# A minibinder against amphibian 5-hydroxyisourate hydrolase

The binder covers a surface of amphibian 5-hydroxyisourate hydrolase formed mainly by a strand near the C-terminus and neighbouring loops rich in aromatic residues. The 66-residue minibinder pairs its second strand with that target strand and lays its first helix alongside. All structures, gains, losses and ties described here are computed, not measured.

Target: MSIGHQQLIQQHLQGTTESNQGMSEGSVNQLTTHVLNIAEGIPAKGLTMTLLRHDSTQGKWVQMSRSVTNEDGRCPGLLRGEALCAGTYQLRFDTGDYWKQMHKETFYPYVEIVFTITDLKQKYHVPLLLSPFSYTTYRGS

Starting design: SNPMRFRADVDVYDKRRGKSVPVEVHIVVVFEAEAMVRLRAALAEIRDDYGDEDSELELTVVLSRQ

Predicted structure:
């Protein structure tokens, strides 16, 4: 049964952490996620997600990557080795497909989390705590 | 209509370091009774994210319906 009402969660991610000891930069994994199946207390393995960035000049979302969570519920290399740019991003989680392969019904065919990044010297962790009829997100470190 | 949405404004205070970090949690549930359960799960994950073996974390939470 289609659930046609999925709303975007918008959050403003602000970097308040001071941090670095050294001048070490380069290929740091600055944007990460972690998907946890809290209904069963396990990582959500095999969940497809898409990272998109808003192109304000064209008013549309441009896909940057598409990944599948590993055994730990994580997607290493979500940025594909690219440097993080300032902008508005979306993580789209194909949660409906995940629950279907778990043989469970869900209210949500997918979940979208929208956030804005302005401070490029910080790391951003955007986890998803997932159950068939609820989801929770926050910014971690 | 839409599912129920809650926002939790969490202050993560490390007593050992004397620092606070604000964390904004977004909780979306179909059943209102799940909101507190999901909040507790989020707080546990936040402790893991912001804590280490030398931390002494105190979390203050204000939960609001959106």
């Amino acid at each position: 049964m289609s659930i046609g009402h999925q709303q975007l969660i918008q959050q403003h991610l602000q970097g308040t952490t001071e941090s670095n000891q050294g001048m070490s930069e380069g290929s740091v994994n600055q944007l990460t996620t972690h998907v946890l199946n809290i209904a069963e207390g396990i990582p959500a393995k095999g969940l497809t997600m898409t990272l998109l960035r808003h192109d304000s000049t064209q008013g549309k979302w441009v896909q940057m990557s598409r990944s599948v969570t590993n055994e730990d519920g994580r997607c290493p290399g979500l940025l594909r080795g690219e440097a993080l740019c300032a902008g508005t991003y979306q993580l789209r989680f194909d949660t409906g497909d995940y629950w279907k392969q778990m043989h469970k019904e869900t209210f949500y065919p997918y979940v979208e989390i929208v956030f804005t990044i302005t401070d490029l010297k910080q790391k951003y962790h955007v986890p998803l705590l997932l159950s068939p009829f609820s989801y929770t997100t926050y910014r971690g470190s | 209509s839409n599912p129920m949405r809650f926002r939790a404004d969490v202050d993560v205070y490390d007593k050992r370091r004397g620092k606070s970090v604000p964390v904004e949690v977004h909780i979306v549930v179909v059943f209102e009774a799940e909101a507190m359960v999901r909040l507790r799960a989020a707080l546990a994950e936040i402790r893991d994210d912001y804590g280490d073996e030398d931390s002494e974390l105190e979390l203050t939470v204000v939960l609001s319906r959106q």

Each trial makes one or more replacements in the incumbent, the best binder design so far.

## The helix and the loop after the pairing strand

Trial 1. What does R38Y do in the binder's helix?

Result: It comes out behind in the prediction. Arginine hydrogen-bonds to target S131 and S134. Tyrosine still lies against target I38 but bonds only to S131, so the missing bond may contribute.

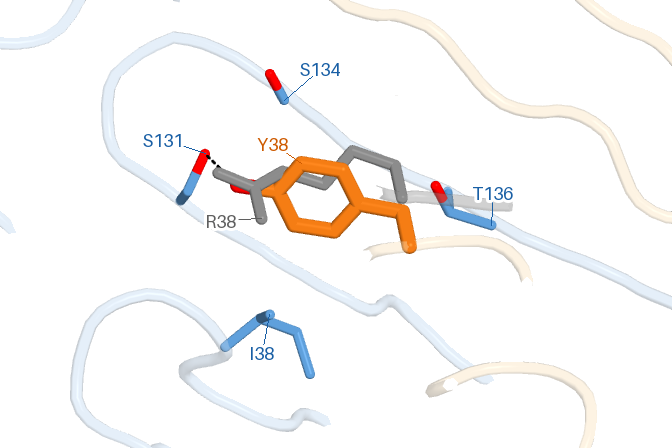
R38Y beside target I38, S131, S134 and T136, with the old side chain gray, the new one orange and target residues blue. Each close-up shows one of several predicted models, with close polar atoms joined by dashes; the discussion ignores those that don't recur across predictions.

Trial 2. How does the loop replacement F31N fare?

Result: The prediction puts it far behind. Phenylalanine rests against target F133, whereas the asparagine variant cannot be placed reliably. A small polar amide probably cannot stand in for that aromatic contact.

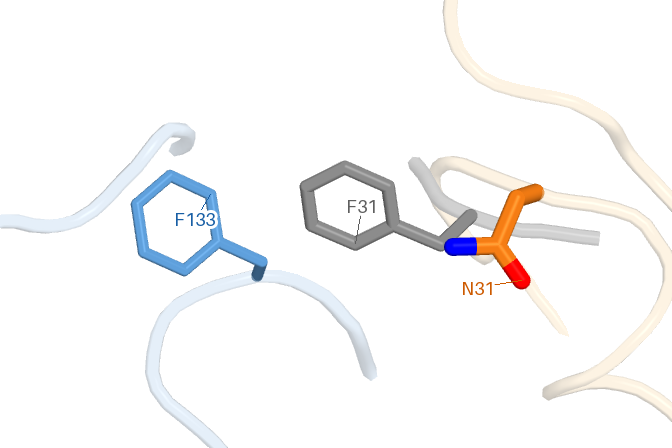
F31N beside target F133.

## Along the pairing strand

Trial 3. What follows from lengthening a side chain with V28L?

Result: The variant falls behind. Leucine keeps valine's backbone bond and packing with target Y135 and also reaches Q7 and I9. However, binder F31 loses touch with target F133, which may outweigh those gains.

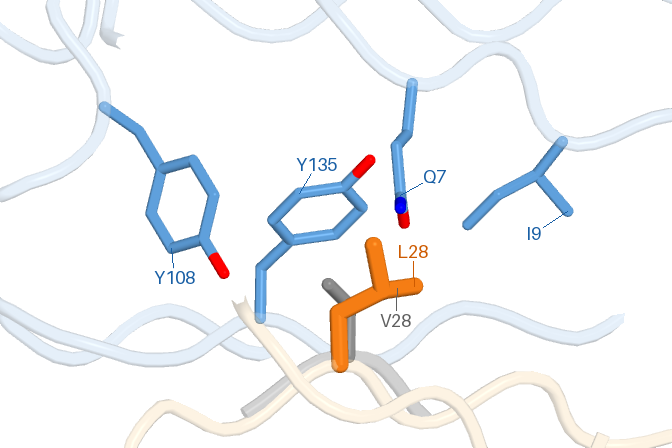
V28L among target Q7, I9, Y108 and Y135.

Trial 4. Does P22N change the standing?

Result: It comes out about level, and the incumbent stays. Proline has no lasting target contact, while asparagine forms backbone hydrogen bonds with target S141. Bonds to this possibly mobile chain end seem to add little.

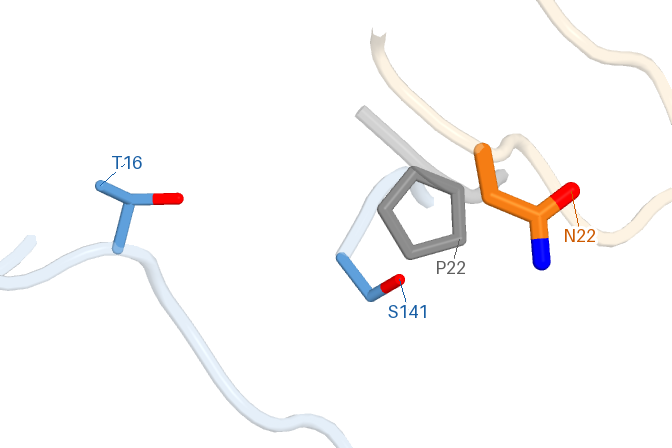
P22N with target T16 and S141.

Trial 5. What is the effect of H26N?

Result: The prediction is essentially unchanged, so histidine stays. Asparagine gives up packing against target I9 and Q11 but preserves the backbone bond to T137, suggesting that the ring's contacts are dispensable.

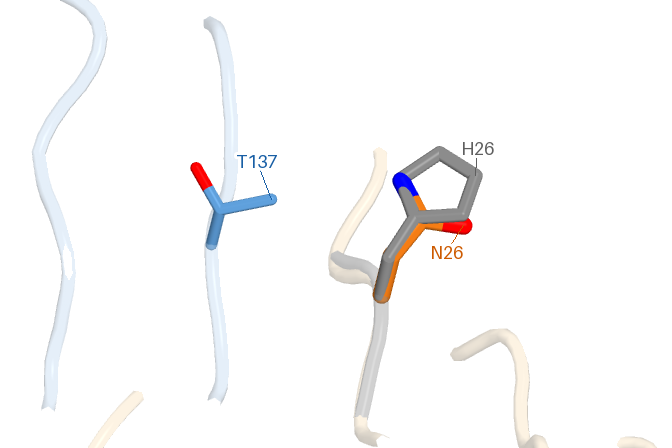
H26N beside target T137, with the old binder laid onto the new pose.

## The helix beside the target's tail

Trial 6. How does D49I compare with the incumbent?

Result: It lands far behind. Aspartate hydrogen-bonds to target Y138, touches G140 and makes a backbone bond to S141. With isoleucine, no dependable binding arrangement emerges, perhaps because a branched hydrocarbon cannot supply the bond to Y138.

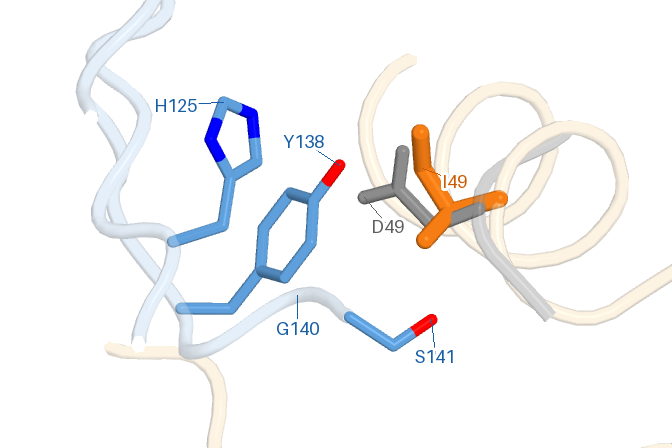
D49I laid onto the earlier design's pose, near target H125, Y138, G140 and S141.

Trial 7. What about D49S at the same position?

Result: Serine comes out behind. It retains the hydrogen bond to target Y138 but none of aspartate's other contacts. That bond may explain why serine costs less than isoleucine.

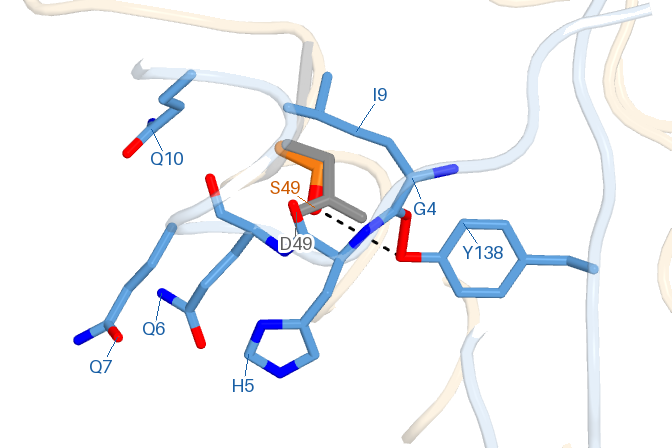
D49S with target G4, H5, Q6, Q7, I9, Q10 and Y138, the old binder laid onto the new pose.

## The middle of the pairing strand

Trial 8. Where does I27Y place the design?

Result: It ends up far behind in the prediction. Isoleucine sits against target T136, and the tyrosine variant finds no convincing placement. The ring may be too bulky for this spot.

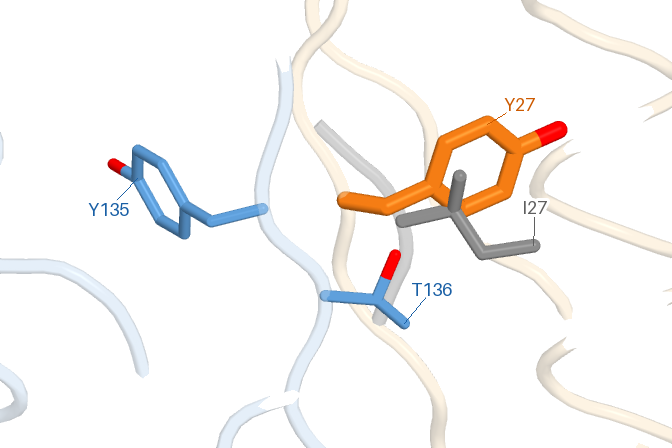
I27Y beside target Y135 and T136.

Trial 9. What happens when E24V removes a charge?

Result: It comes out ahead and becomes the incumbent. Both residues only graze target T137, Y138 and R139, though binder H26 gains packing against T137. Direct contacts explain little; valine's preference for strands may steady the pairing.

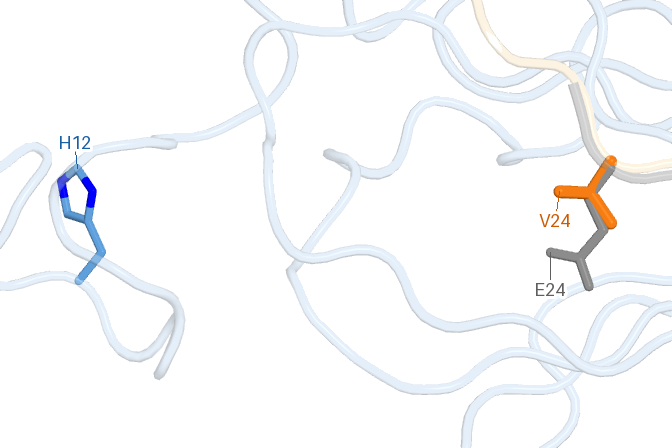
E24V with target H12.

Trial 10. How does H26Y+E34S, in strand and helix, perform?

Result: The pair falls far behind. Tyrosine keeps histidine's backbone bond and packing with target T137, while serine loses glutamate's faint contacts with target S131, F133 and S134. The binder shifts, and neither replacement can be blamed alone.

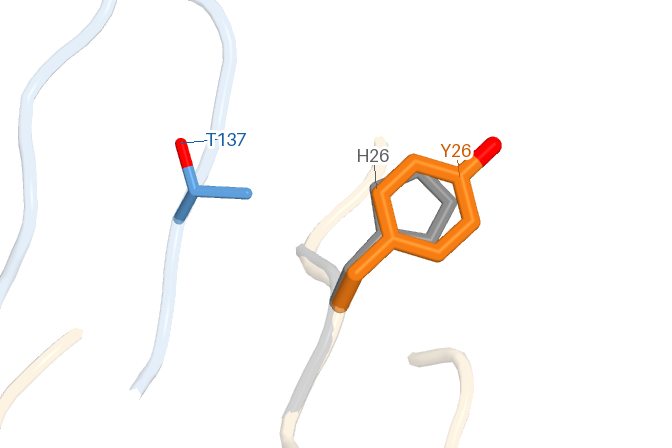
H26Y beside target T137.

Trial 11. What does V25Y do?

Result: The prediction leaves it far behind. Valine nestles against target Y138, but with tyrosine the modelled complex becomes uncertain. As at binder position 27, crowding is a plausible cause.

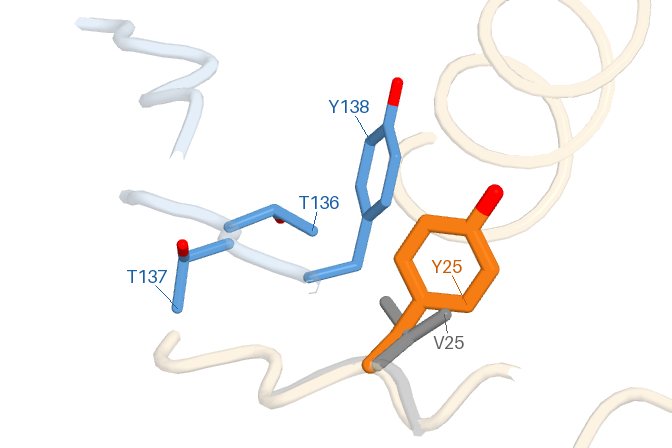
V25Y laid onto the earlier design's pose, near target T136, T137 and Y138.

## The helix and the aromatic loops

Trial 12. Does removing a hydroxyl with Y50F matter?

Result: The variant comes out ahead, and Y50F joins E24V in the incumbent. Phenylalanine loses the hydrogen bond to the backbone of target R139 but still contacts G140 and S141. The binder repositions, perhaps fitting better without a hydroxyl to satisfy.

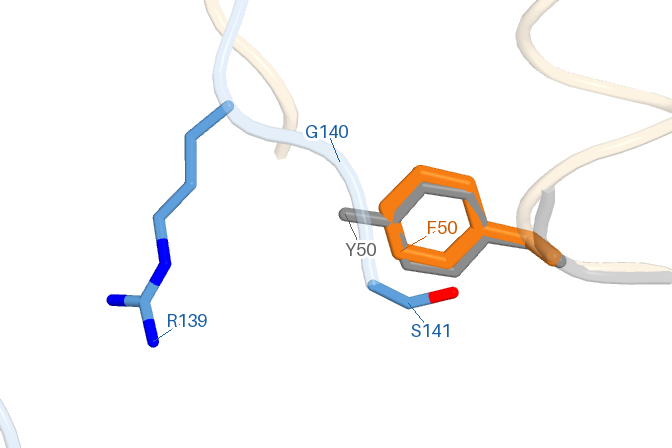
Y50F near target R139, G140 and S141, with the old binder laid onto the new pose.

Trial 13. How does the binder's loop respond to V30E?

Result: The design drops far behind. Valine touches target F107 and F133 and bonds to the F133 backbone; glutamate keeps only the F133 packing. The binder moves, and its F31, E34 and R38 also lose contacts. A charge probably suits this nonpolar patch poorly.

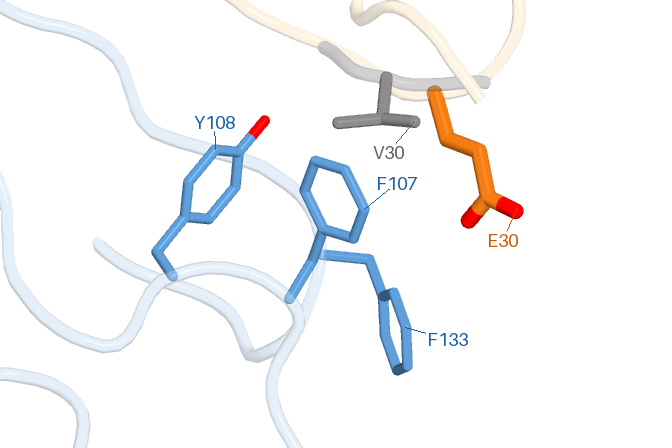
V30E beside target F107, Y108 and F133.

Trial 14. What comes of S1N+R38Q, at the N-terminus and in the helix?

Result: Together they come out ahead, and both are carried forward. Binder position 1 loses a glancing contact with target F107. Glutamine keeps arginine's contacts with target I38 and S134, adds packing against Y135 and T136, and hydrogen-bonds to T136 as the binder shifts. This makes R38Q the likelier contributor, although neither replacement is tested alone.

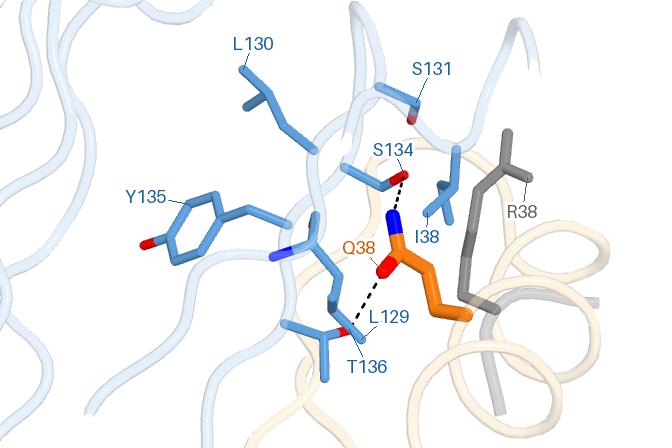
R38Q among target I38, L129, L130, S131, S134, Y135 and T136.

Trial 15. How does I46R fare further along the helix?

Result: It trails far behind in the prediction. Arginine still touches target Y138, but the binder moves: its D49 stops packing against Y138, and its F50 leaves target G140. The long, charged side chain appears to unsettle its neighbours.

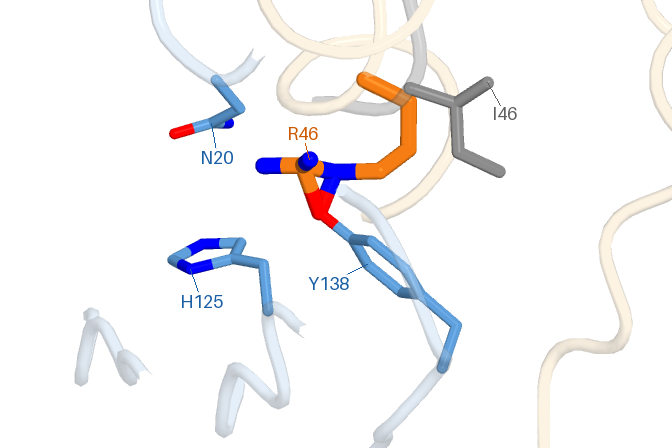
I46R with target N20, H125 and Y138, the old binder laid onto the new pose.

## Backbone pairing in strand and loop

Trial 16. What does an acidic side chain bring in H26D?

Result: It roughly ties with the incumbent and is not kept. Like asparagine, aspartate loses the packing against target I9 and Q11 while holding the backbone bond to T137.

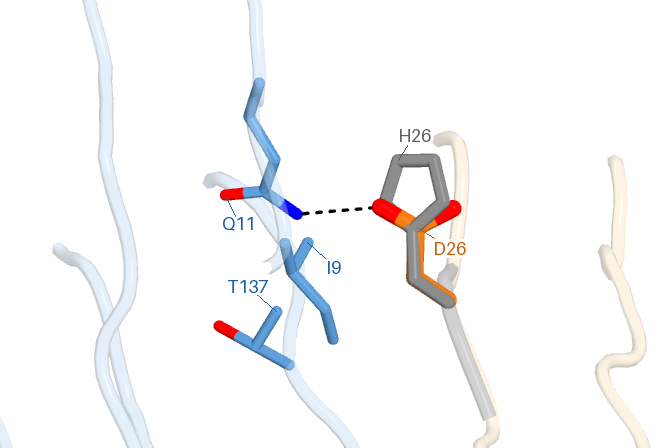
H26D with target I9, Q11 and T137.

Trial 17. Where does V30I stand?

Result: It comes out about even, so valine stays. Isoleucine reproduces the packing against target F107 and F133 and the backbone bond to F133, consistent with a preference for nonpolar side chains here.

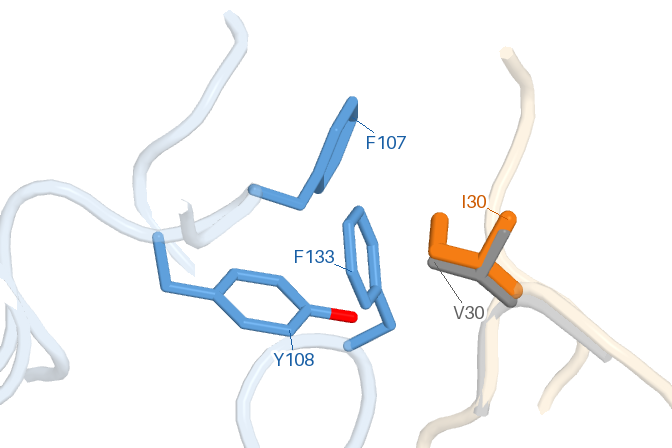
V30I beside target F107, Y108 and F133.

## The whole interface

The best design carries S1N+E24V+R38Q+Y50F. It comes out far ahead of the start in the prediction, with a confidently modelled interface.

Final design: NNPMRFRADVDVYDKRRGKSVPVVVHIVVVFEAEAMVQLRAALAEIRDDFGDEDSELELTVVLSRQ

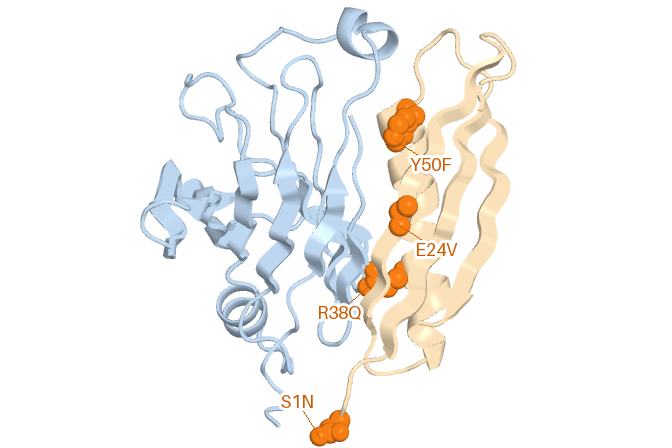
The final complex, with the target pale blue, the binder pale orange and side chains that differ from the start as orange spheres.

The predictions favor backbone pairing from binder positions 26, 28 and 30 to target T137, Y135 and F133. Around it they favor compact, branched nonpolar side chains: valine at binder positions 24, 25 and 28, isoleucine at 27, and either at 30, followed by phenylalanine at 31 against target F133. Position 26 accepts histidine, asparagine or aspartate.

On the binder's helix, they favor isoleucine at 46 and hydrogen-bonding aspartate at 49 against target Y138, with phenylalanine at 50 beside target G140. Glutamine at 38, tested only with S1N, appears to suit target S134 and T136.

The predictions argue against tyrosine at binder positions 25, 27 and 38, leucine at 28, glutamate at 30, asparagine at 31, arginine at 46, and isoleucine or serine at 49. They tend to reward a preserved fit around target F133 and Y138 more than extra contacts at the rim.